# Side-chain changes in a minibinder against PTS fructose transporter subunit IIA

The site on PTS fructose transporter subunit IIA posed a problem of mixed chemistry. Aliphatic and aromatic side chains lay among acidic and basic ones, so a binder had to cover nonpolar surface without burying unpartnered charges.

Target sequence: MENQMDTIMTLEEVAKYLKVSERTIVDWVANGKIPGGKLGNSWRFRRGDIDNWINEKLRPNLSQNVQNSYPIRSLIRPDRVFMTDFKTKDEILNFLIDKSYDIPGISSRMELSAAIFEREKLMSTGIGLSIAIPHVRLNGVSEISVFIAVNETDITDYEAIDNKPVRILILIIAGRSNHTDYIKVLAKISGLLKSDLTREQILASKSVKDTYSILTNASESL

Starting 64-residue minibinder: SEEDDKILFEILSSKDGREELKKKLKDFSKDEALIAYINLTFIFVDNIEIYKDIRKIIKKFLKS

In silico complex, binder last:
Amino acid sequence: MENQMDTIMTLEEVAKYLKVSERTIVDWVANGKIPGGKLGNSWRFRRGDIDNWINEKLRPNLSQNVQNSYPIRSLIRPDRVFMTDFKTKDEILNFLIDKSYDIPGISSRMELSAAIFEREKLMSTGIGLSIAIPHVRLNGVSEISVFIAVNETDITDYEAIDNKPVRILILIIAGRSNHTDYIKVLAKISGLLKSDLTREQILASKSVKDTYSILTNASESL
Amino acid sequence: SEEDDKILFEILSSKDGREELKKKLKDFSKDEALIAYINLTFIFVDNIEIYKDIRKIIKKFLKS
């Protein structure tokens, strides 16, 4: 392992290692995106630097990127945080639809309901750690909206990647033209949820006020 | 960052790049793999077939 970190790689070797074209690596070095140094007329790369560079991207420091791009405190509204006790995926999704279909840009409850359930049909948004993130993009919507439900009991029919029940649902509604902001909001949400302490506090919460405080305090510490 | 997301998108758009993901996961805890899954699914939110393949890879890792 230590020997692999000391290995020096050429541009061609990095392209083969990362499974991208050499043109892509040329583009990345030209724009300062990949760690490397120039030796004469050719680029050299330390294997350990490349590995660390990829690992950092897979485990991103989301607090720095999200803090600069989109204030999460303004997204988390206390009138859009709910304590619920539904038994099934359909029940809690329909509850969240009932709370959200009247935001500007949604033409009807049916439009929102159809979009959400069609998205779930493609692949469940149960992402593990007791969390589901149902999400949709609708043409008429101009601003990103977030609605959060913390369910008192386990929802066992919400398929999650880790085969554990869902208890925290975060519904995200965005427009077609919000792609960059949409990604930033999702990144911020994932940053809040990666903390075991934050998730445990939310799951132990007994009130909307406490849940809201946990979410806003966690977003400030990011 | 947006730059990091674009880099990951380029690497993981190919099946061979996703095979390298499998190798990198060996050094991850299961919680770290779930966080990576969250980030990767958002990067590929408009690319359902890649999204499905990433989910399959992470799910298999979580079961191991």

All structures, and all judgments of whether a change helped, harmed or preserved binding, were computed rather than measured. Each step altered the working design, the best binder up to that point, and was compared with it.

## 1. Lysine 63 to leucine

Binder Lys63, in helix 4, only grazed target Asn163. The predicted verdict on changing it to leucine was roughly neutral, and the starting design was retained.

Leu63 rested against target Asp162, and packing shifted elsewhere. This position near the chain end probably contributed little with either side chain.

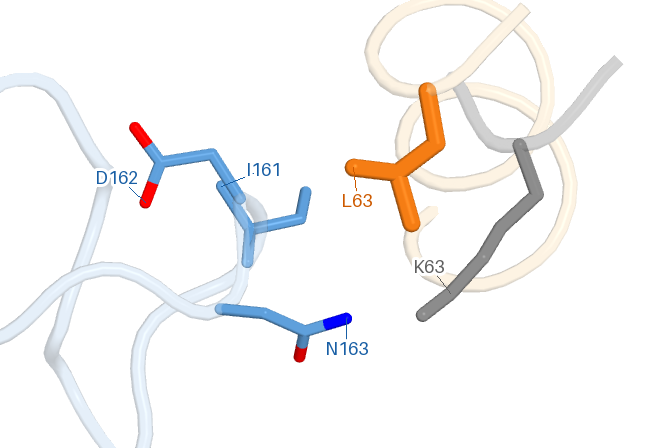
Lysine 63 to leucine, with the old side chain in gray, the new one in orange, and target Ile161, Asp162 and Asn163 in blue. The close-ups each come from a single predicted structure, whose polar contacts are dashed; some don't hold up in repeat predictions, and the text doesn't count them.

## 2. Aspartate 31 to arginine and isoleucine 35 to aspartate

In binder helix 3, Asp31 had no steady partner, while Ile35 lay against target Lys194. Introduced together, these changes were a predicted improvement, and both entered the working design.

Arg31 packed against target Leu129, hydrogen-bonded to the Lys194 backbone and formed a salt bridge with Asp196, although it approached the like-charged Arg199. Asp35 still touched target Lys194. The arginine's interactions plausibly outweighed the repulsion, but this step could not apportion credit.

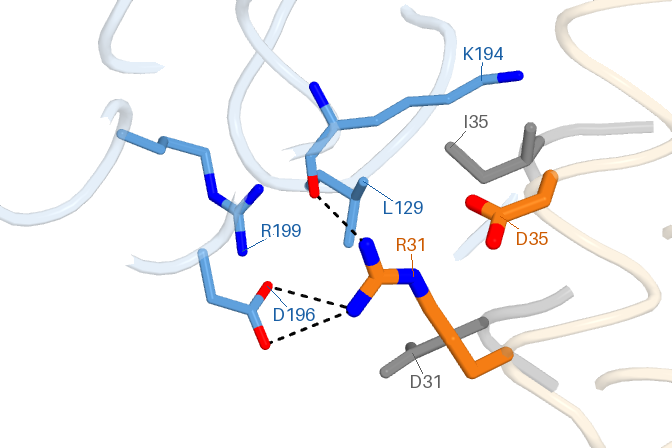
Aspartate 31 to arginine and isoleucine 35 to aspartate, with target Leu129, Lys194, Asp196 and Arg199.

## 3. Arginine 31 to lysine

Binder Arg31 linked target Leu129, Lys194 and Asp196. With lysine there, the complex was predicted to form less readily, and arginine stayed.

Lys31 only brushed target Lys194 and Asp196. Positive charge alone seemed insufficient, perhaps because lysine lacks the flat guanidinium group that can pack while donating hydrogen bonds in several directions.

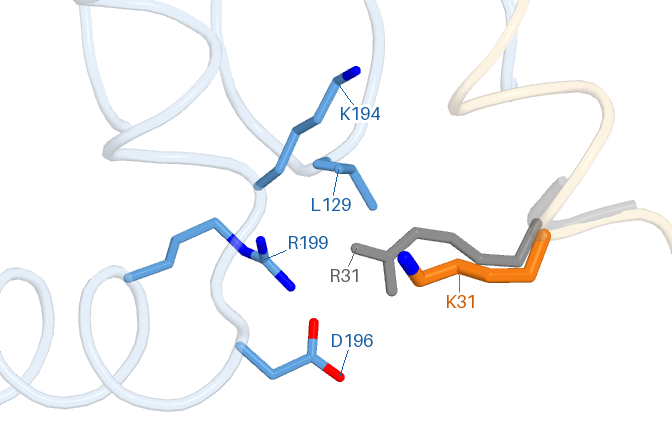
Arginine 31 to lysine, with target Leu129, Lys194, Asp196 and Arg199.

## 4. Leucine 21 to methionine and isoleucine 58 to leucine

Binder Leu21, in helix 2, touched target Leu58, and binder Ile58, in helix 4, touched target Ile161. Given both changes, the binder was expected to bind worse, and neither was kept.

Met21 found no steady partner, the new leucine scarcely reached target Ile161, and binder Lys24 lost its packing against target Leu58. Shape apparently mattered beyond hydrophobicity, at one position or both.

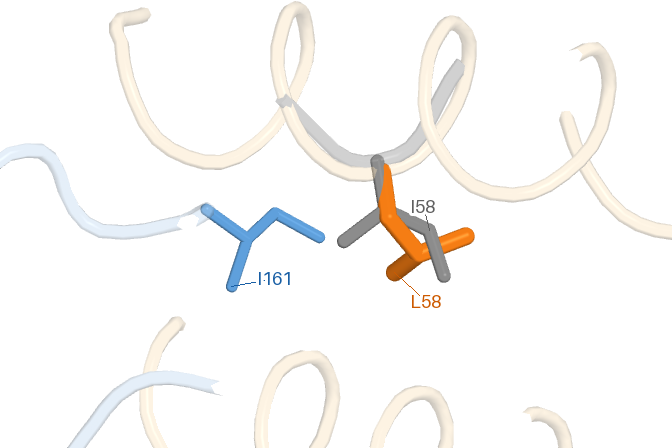
Isoleucine 58 to leucine, beside target Ile161.

## 5. Leucine 62 to phenylalanine

Binder Leu62, in helix 4, also leaned on target Ile161. Phenylalanine was computed to be about neutral for binding, and leucine remained.

Phe62 covered target Ile161 and Asp162 and made a backbone hydrogen bond to Asn163. Losses elsewhere, including binder Arg55's hydrogen bond to the target Gly126 backbone, may have offset these gains.

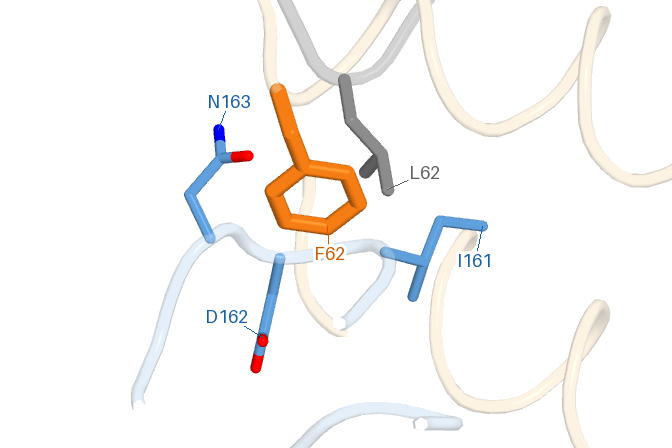
Leucine 62 to phenylalanine, with target Ile161, Asp162 and Asn163.

## 6. Arginine 31 to glutamate and tyrosine 37 to valine

In binder helix 3, Arg31 paired with target Asp196, and Tyr37 spanned target Ile127 and Ile161. The changes were a large predicted setback and were discarded.

Glu31 barely met target Lys194, while Val37 reached only Ile161. An acid near target Asp196 and reduced nonpolar cover could both have contributed.

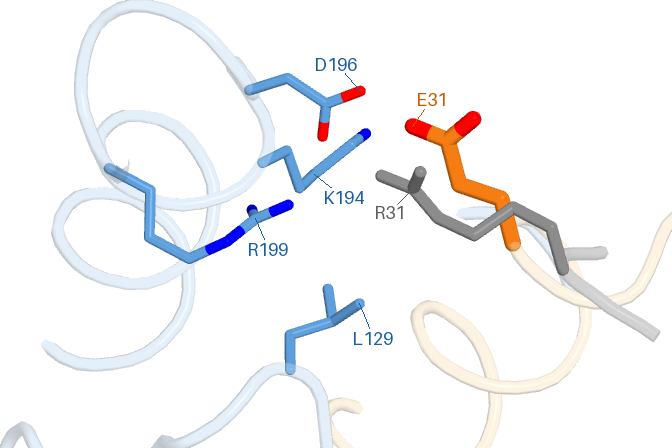
Arginine 31 to glutamate, with target Leu129, Lys194, Asp196 and Arg199.

## 7. Tyrosine 37 to leucine and lysine 52 to tyrosine

Binder Tyr37 covered target Ile127 and Ile161, and Lys52, in helix 4, lay on target Met123. With both replaced, the complex was predicted to form far less readily, and the working design stood.

Tyr52 still touched target Met123, but Leu37 made no lasting contact, and binder Arg31 lost its hold on target Leu129 and the Lys194 backbone. Removing the ring at position 37 was the likelier cause, though it was not tested alone.

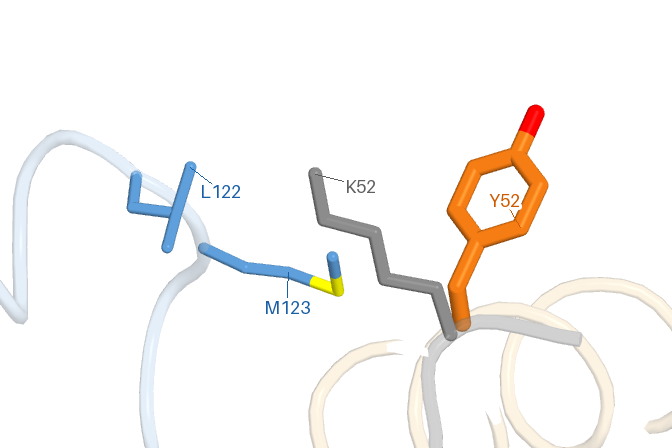
Lysine 52 to tyrosine, with target Leu122 and Met123.

## 8. Aspartate 27 to methionine and leucine 34 to phenylalanine

Binder Asp27, in helix 2, skimmed target Arg59, and Leu34, in helix 3, sat against target Leu129. Given these changes, the binder was expected to bind far worse, and both were dropped.

Met27 had no steady contact. Phe34 still met target Leu129, but binder Arg31 no longer did, and binder Asp46 lost its hydrogen bond to target His179. The bulkier ring may have disturbed the seating of helix 3, although a role for the methionine was not excluded.

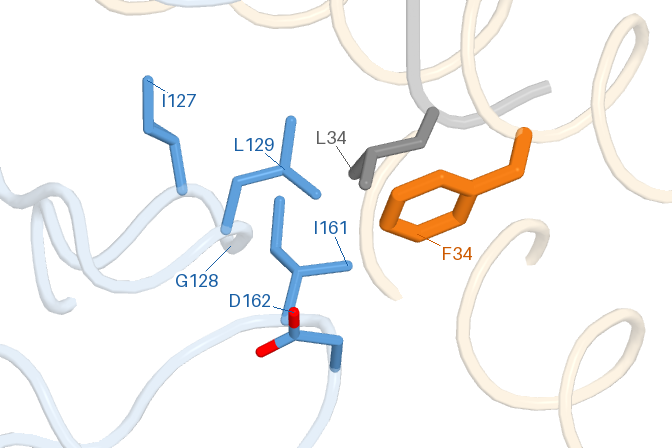
Leucine 34 to phenylalanine, with target Ile127, Gly128, Leu129, Ile161 and Asp162.

## 9. Arginine 31 to glutamine

Binder Arg31 engaged target Leu129, Asp196 and the Lys194 backbone. The computed verdict on glutamine was strongly destabilizing for binding, so arginine was retained.

Gln31 made only glancing contact with target Leu129. Together with the milder loss for lysine, this suggested that both charge and arginine's reach and shape mattered.

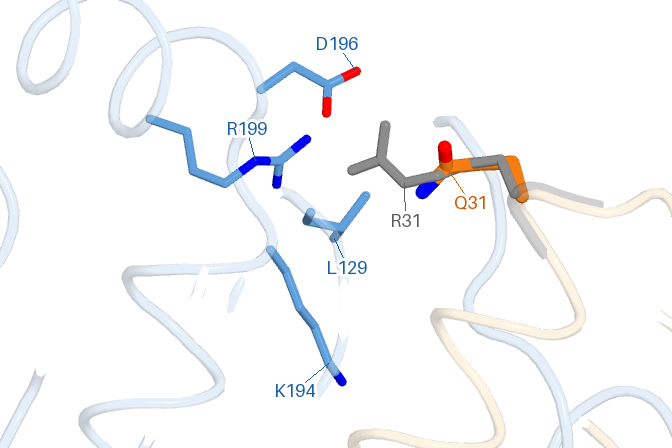
Arginine 31 to glutamine, with target Leu129, Lys194, Asp196 and Arg199.

## 10. Lysine 52 to glutamine

Binder Lys52 rested on target Met123. Introduced here, glutamine was predicted to be an essentially neutral change and was not adopted.

Gln52 preserved that packing and hydrogen-bonded to the target Leu122 backbone, while binder Arg55 lost its bond to target Gly126. The methylene groups of either side chain probably sufficed against the methionine.

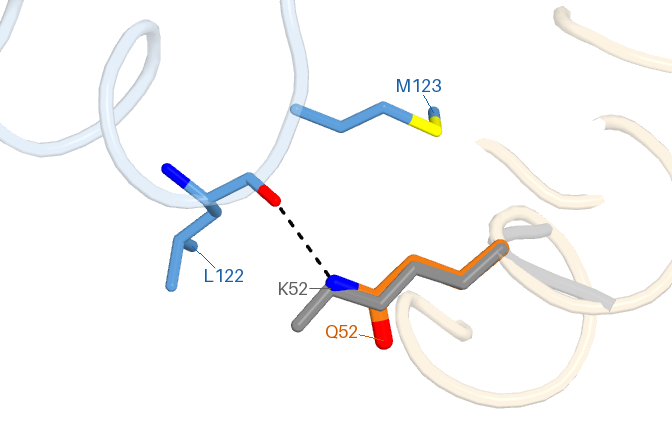
Lysine 52 to glutamine, with target Leu122 and Met123.

## 11. Glutamate 20 to leucine and phenylalanine 42 to valine

Binder Glu20, in helix 2, hardly touched target Tyr17, while Phe42, in helix 3, contacted target Ile133, Leu186, Ala187 and Ser190. After both changes, the complex was predicted to form more readily, and this variant became the working design.

Leu20 packed against target Leu18, Val42 against target Ile183, Leu186 and Ala187, and binder Ile11 gained contact with target Trp53. The benefit could have come from new nonpolar contact at position 20, an easier fit at 42, or both.

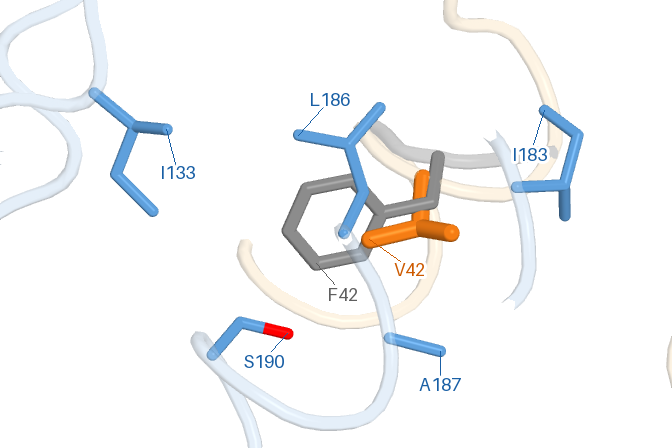
Phenylalanine 42 to valine, with target Ile133, Ile183, Leu186, Ala187 and Ser190.

## 12. Glutamate 10 to lysine

Binder Glu10, in helix 1, lay against target Trp28. Given lysine, the binder was expected to bind about as well, and glutamate stayed.

Lys10 touched target Thr24 and Trp28. Tolerance of the reversed charge suggested that this contact relied on the side chain's aliphatic stem.

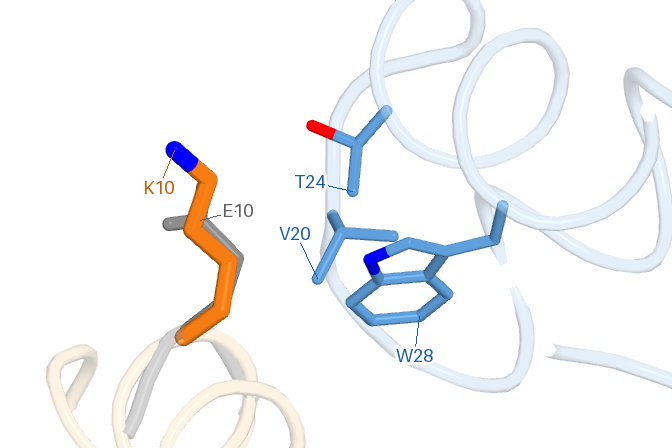
Glutamate 10 to lysine, with target Val20, Thr24 and Trp28.

## 13. Aspartate 27 to lysine and aspartate 46 to serine

Binder Asp27 made a backbone hydrogen bond to target Arg59. Asp46, in a binder loop, formed a salt bridge with target Arg137 and a hydrogen bond with His179. The predicted verdict was approximately neutral, and neither change was kept.

Lys27 and Ser46 only grazed those partners. The lost polar bonds may have been worth little more than the cost of removing water from them.

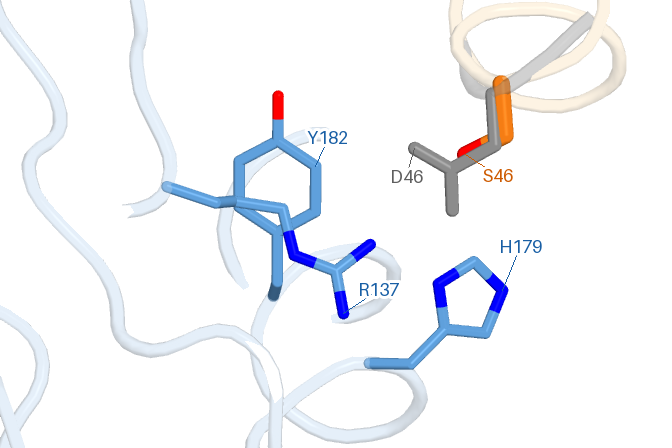
Aspartate 46 to serine, with target Arg137, His179 and Tyr182.

## 14. Tyrosine 51 to methionine

Binder Tyr51, in helix 4, packed against target Met123. Introduced alone, methionine was a predicted improvement and joined the working design.

Met51 kept the same partner, while binder Val45 and Ile48 lost contact with target His135 and Leu122, respectively. The contacts did not explain the gain, although a flexible thioether may have fitted better than a rigid ring.

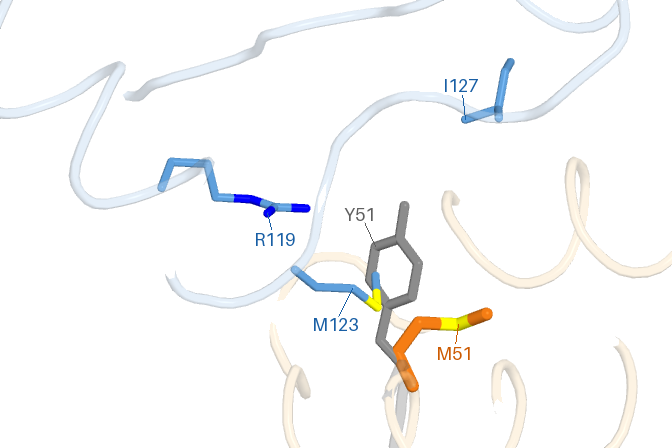
Tyrosine 51 to methionine, with target Arg119, Met123 and Ile127.

## 15. Aspartate 4 to isoleucine and leucine 34 to proline

Binder Asp4, in helix 1, formed a salt bridge with target Lys57, and Leu34 touched target Leu129. With both changes, the complex was predicted to form far less readily, and they were rejected.

The variant could not be placed reliably on the target, so its contacts were unknown. Proline, lacking a backbone amide hydrogen, may have disrupted helix 3, and isoleucine could not have preserved the salt bridge.

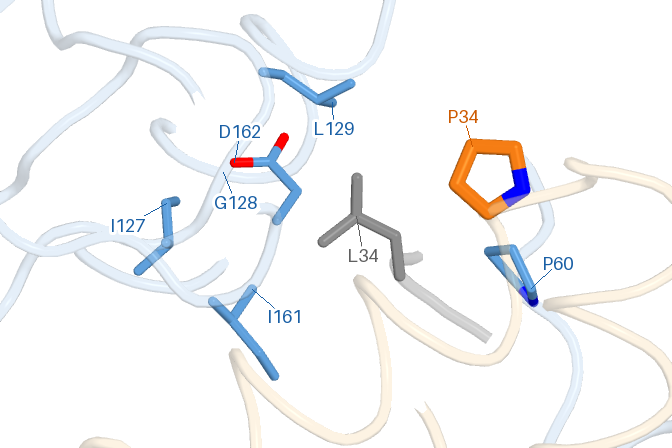
Leucine 34 to proline, laid onto the earlier design's pose, with target Pro60, Ile127, Gly128, Leu129, Ile161 and Asp162.

## 16. Valine 42 to glycine and aspartate 46 to leucine

Binder Val42 sat against target Leu186 and Ala187, and Asp46 bonded to target Arg137 and His179. Given these changes, the binder was expected to bind worse, and neither was carried forward.

Gly42 scarcely reached the target, whereas Leu46 packed against target Arg137, His179, Tyr182 and Ile183. Because losing Asp46 had been tolerated in step 13, glycine's missing side chain and poor helix propensity seemed the likelier cause, though the changes were not separated.

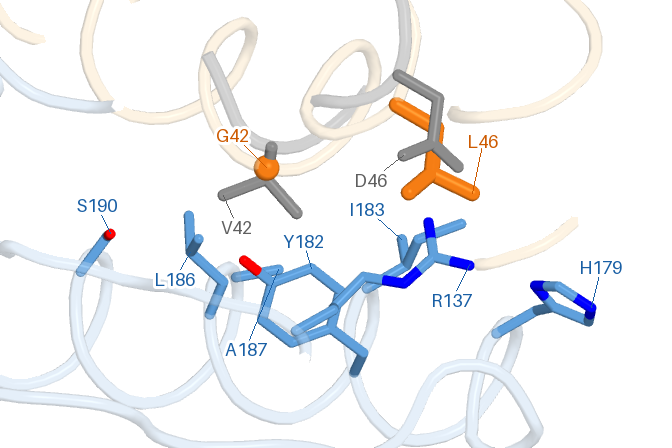
Valine 42 to glycine and aspartate 46 to leucine, with target residues including Arg137, His179, Ile183, Leu186 and Ala187.

## The final design and what the target favored

The best design came from step 14 and was predicted to bind far better than the start. It carried Leu20, Arg31, Asp35, Val42 and Met51.

Final sequence: SEEDDKILFEILSSKDGRELLKKKLKDFSKREALDAYINLTVIFVDNIEIMKDIRKIIKKFLKS

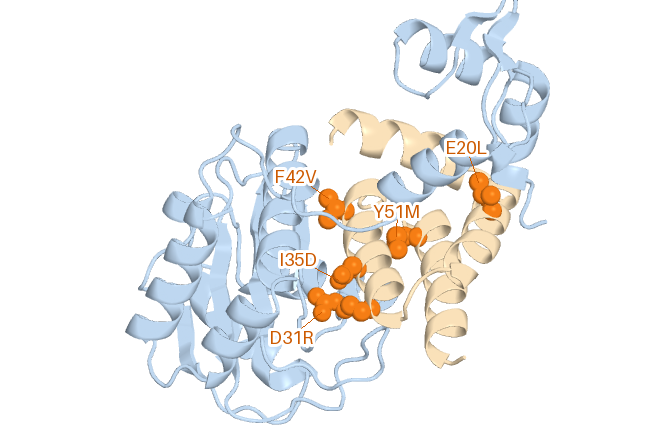
The final complex, with the target in pale blue, the binder in pale orange and side chains differing from the start as orange spheres.

The predictions most clearly favored arginine at binder position 31, joining target Leu129, Lys194 and Asp196. They also preferred methionine to tyrosine at 51, against target Met123. Paired changes gave less direct support to Leu34 and aromatic Tyr37 over target Leu129, Ile127 and Ile161, to compact Val42 against target Leu186 and Ala187, and to aliphatic Leu20, Leu21 and Ile58. Asp35 was never assessed alone. Binder Ile7 and Ile11 covered target Trp28 and Trp53, and binder Arg55 and Lys59 paired with target Glu159, but none of these was varied.

Binder positions 10, 27, 46, 52, 62 and 63 each tolerated a replacement without predicted gain. The predictions argued against replacing Arg31, even with lysine, and, on paired evidence, against smaller aliphatic residues at 37, phenylalanine or proline at 34, glycine at 42, and reshaping the nonpolar side chains at 21 and 58.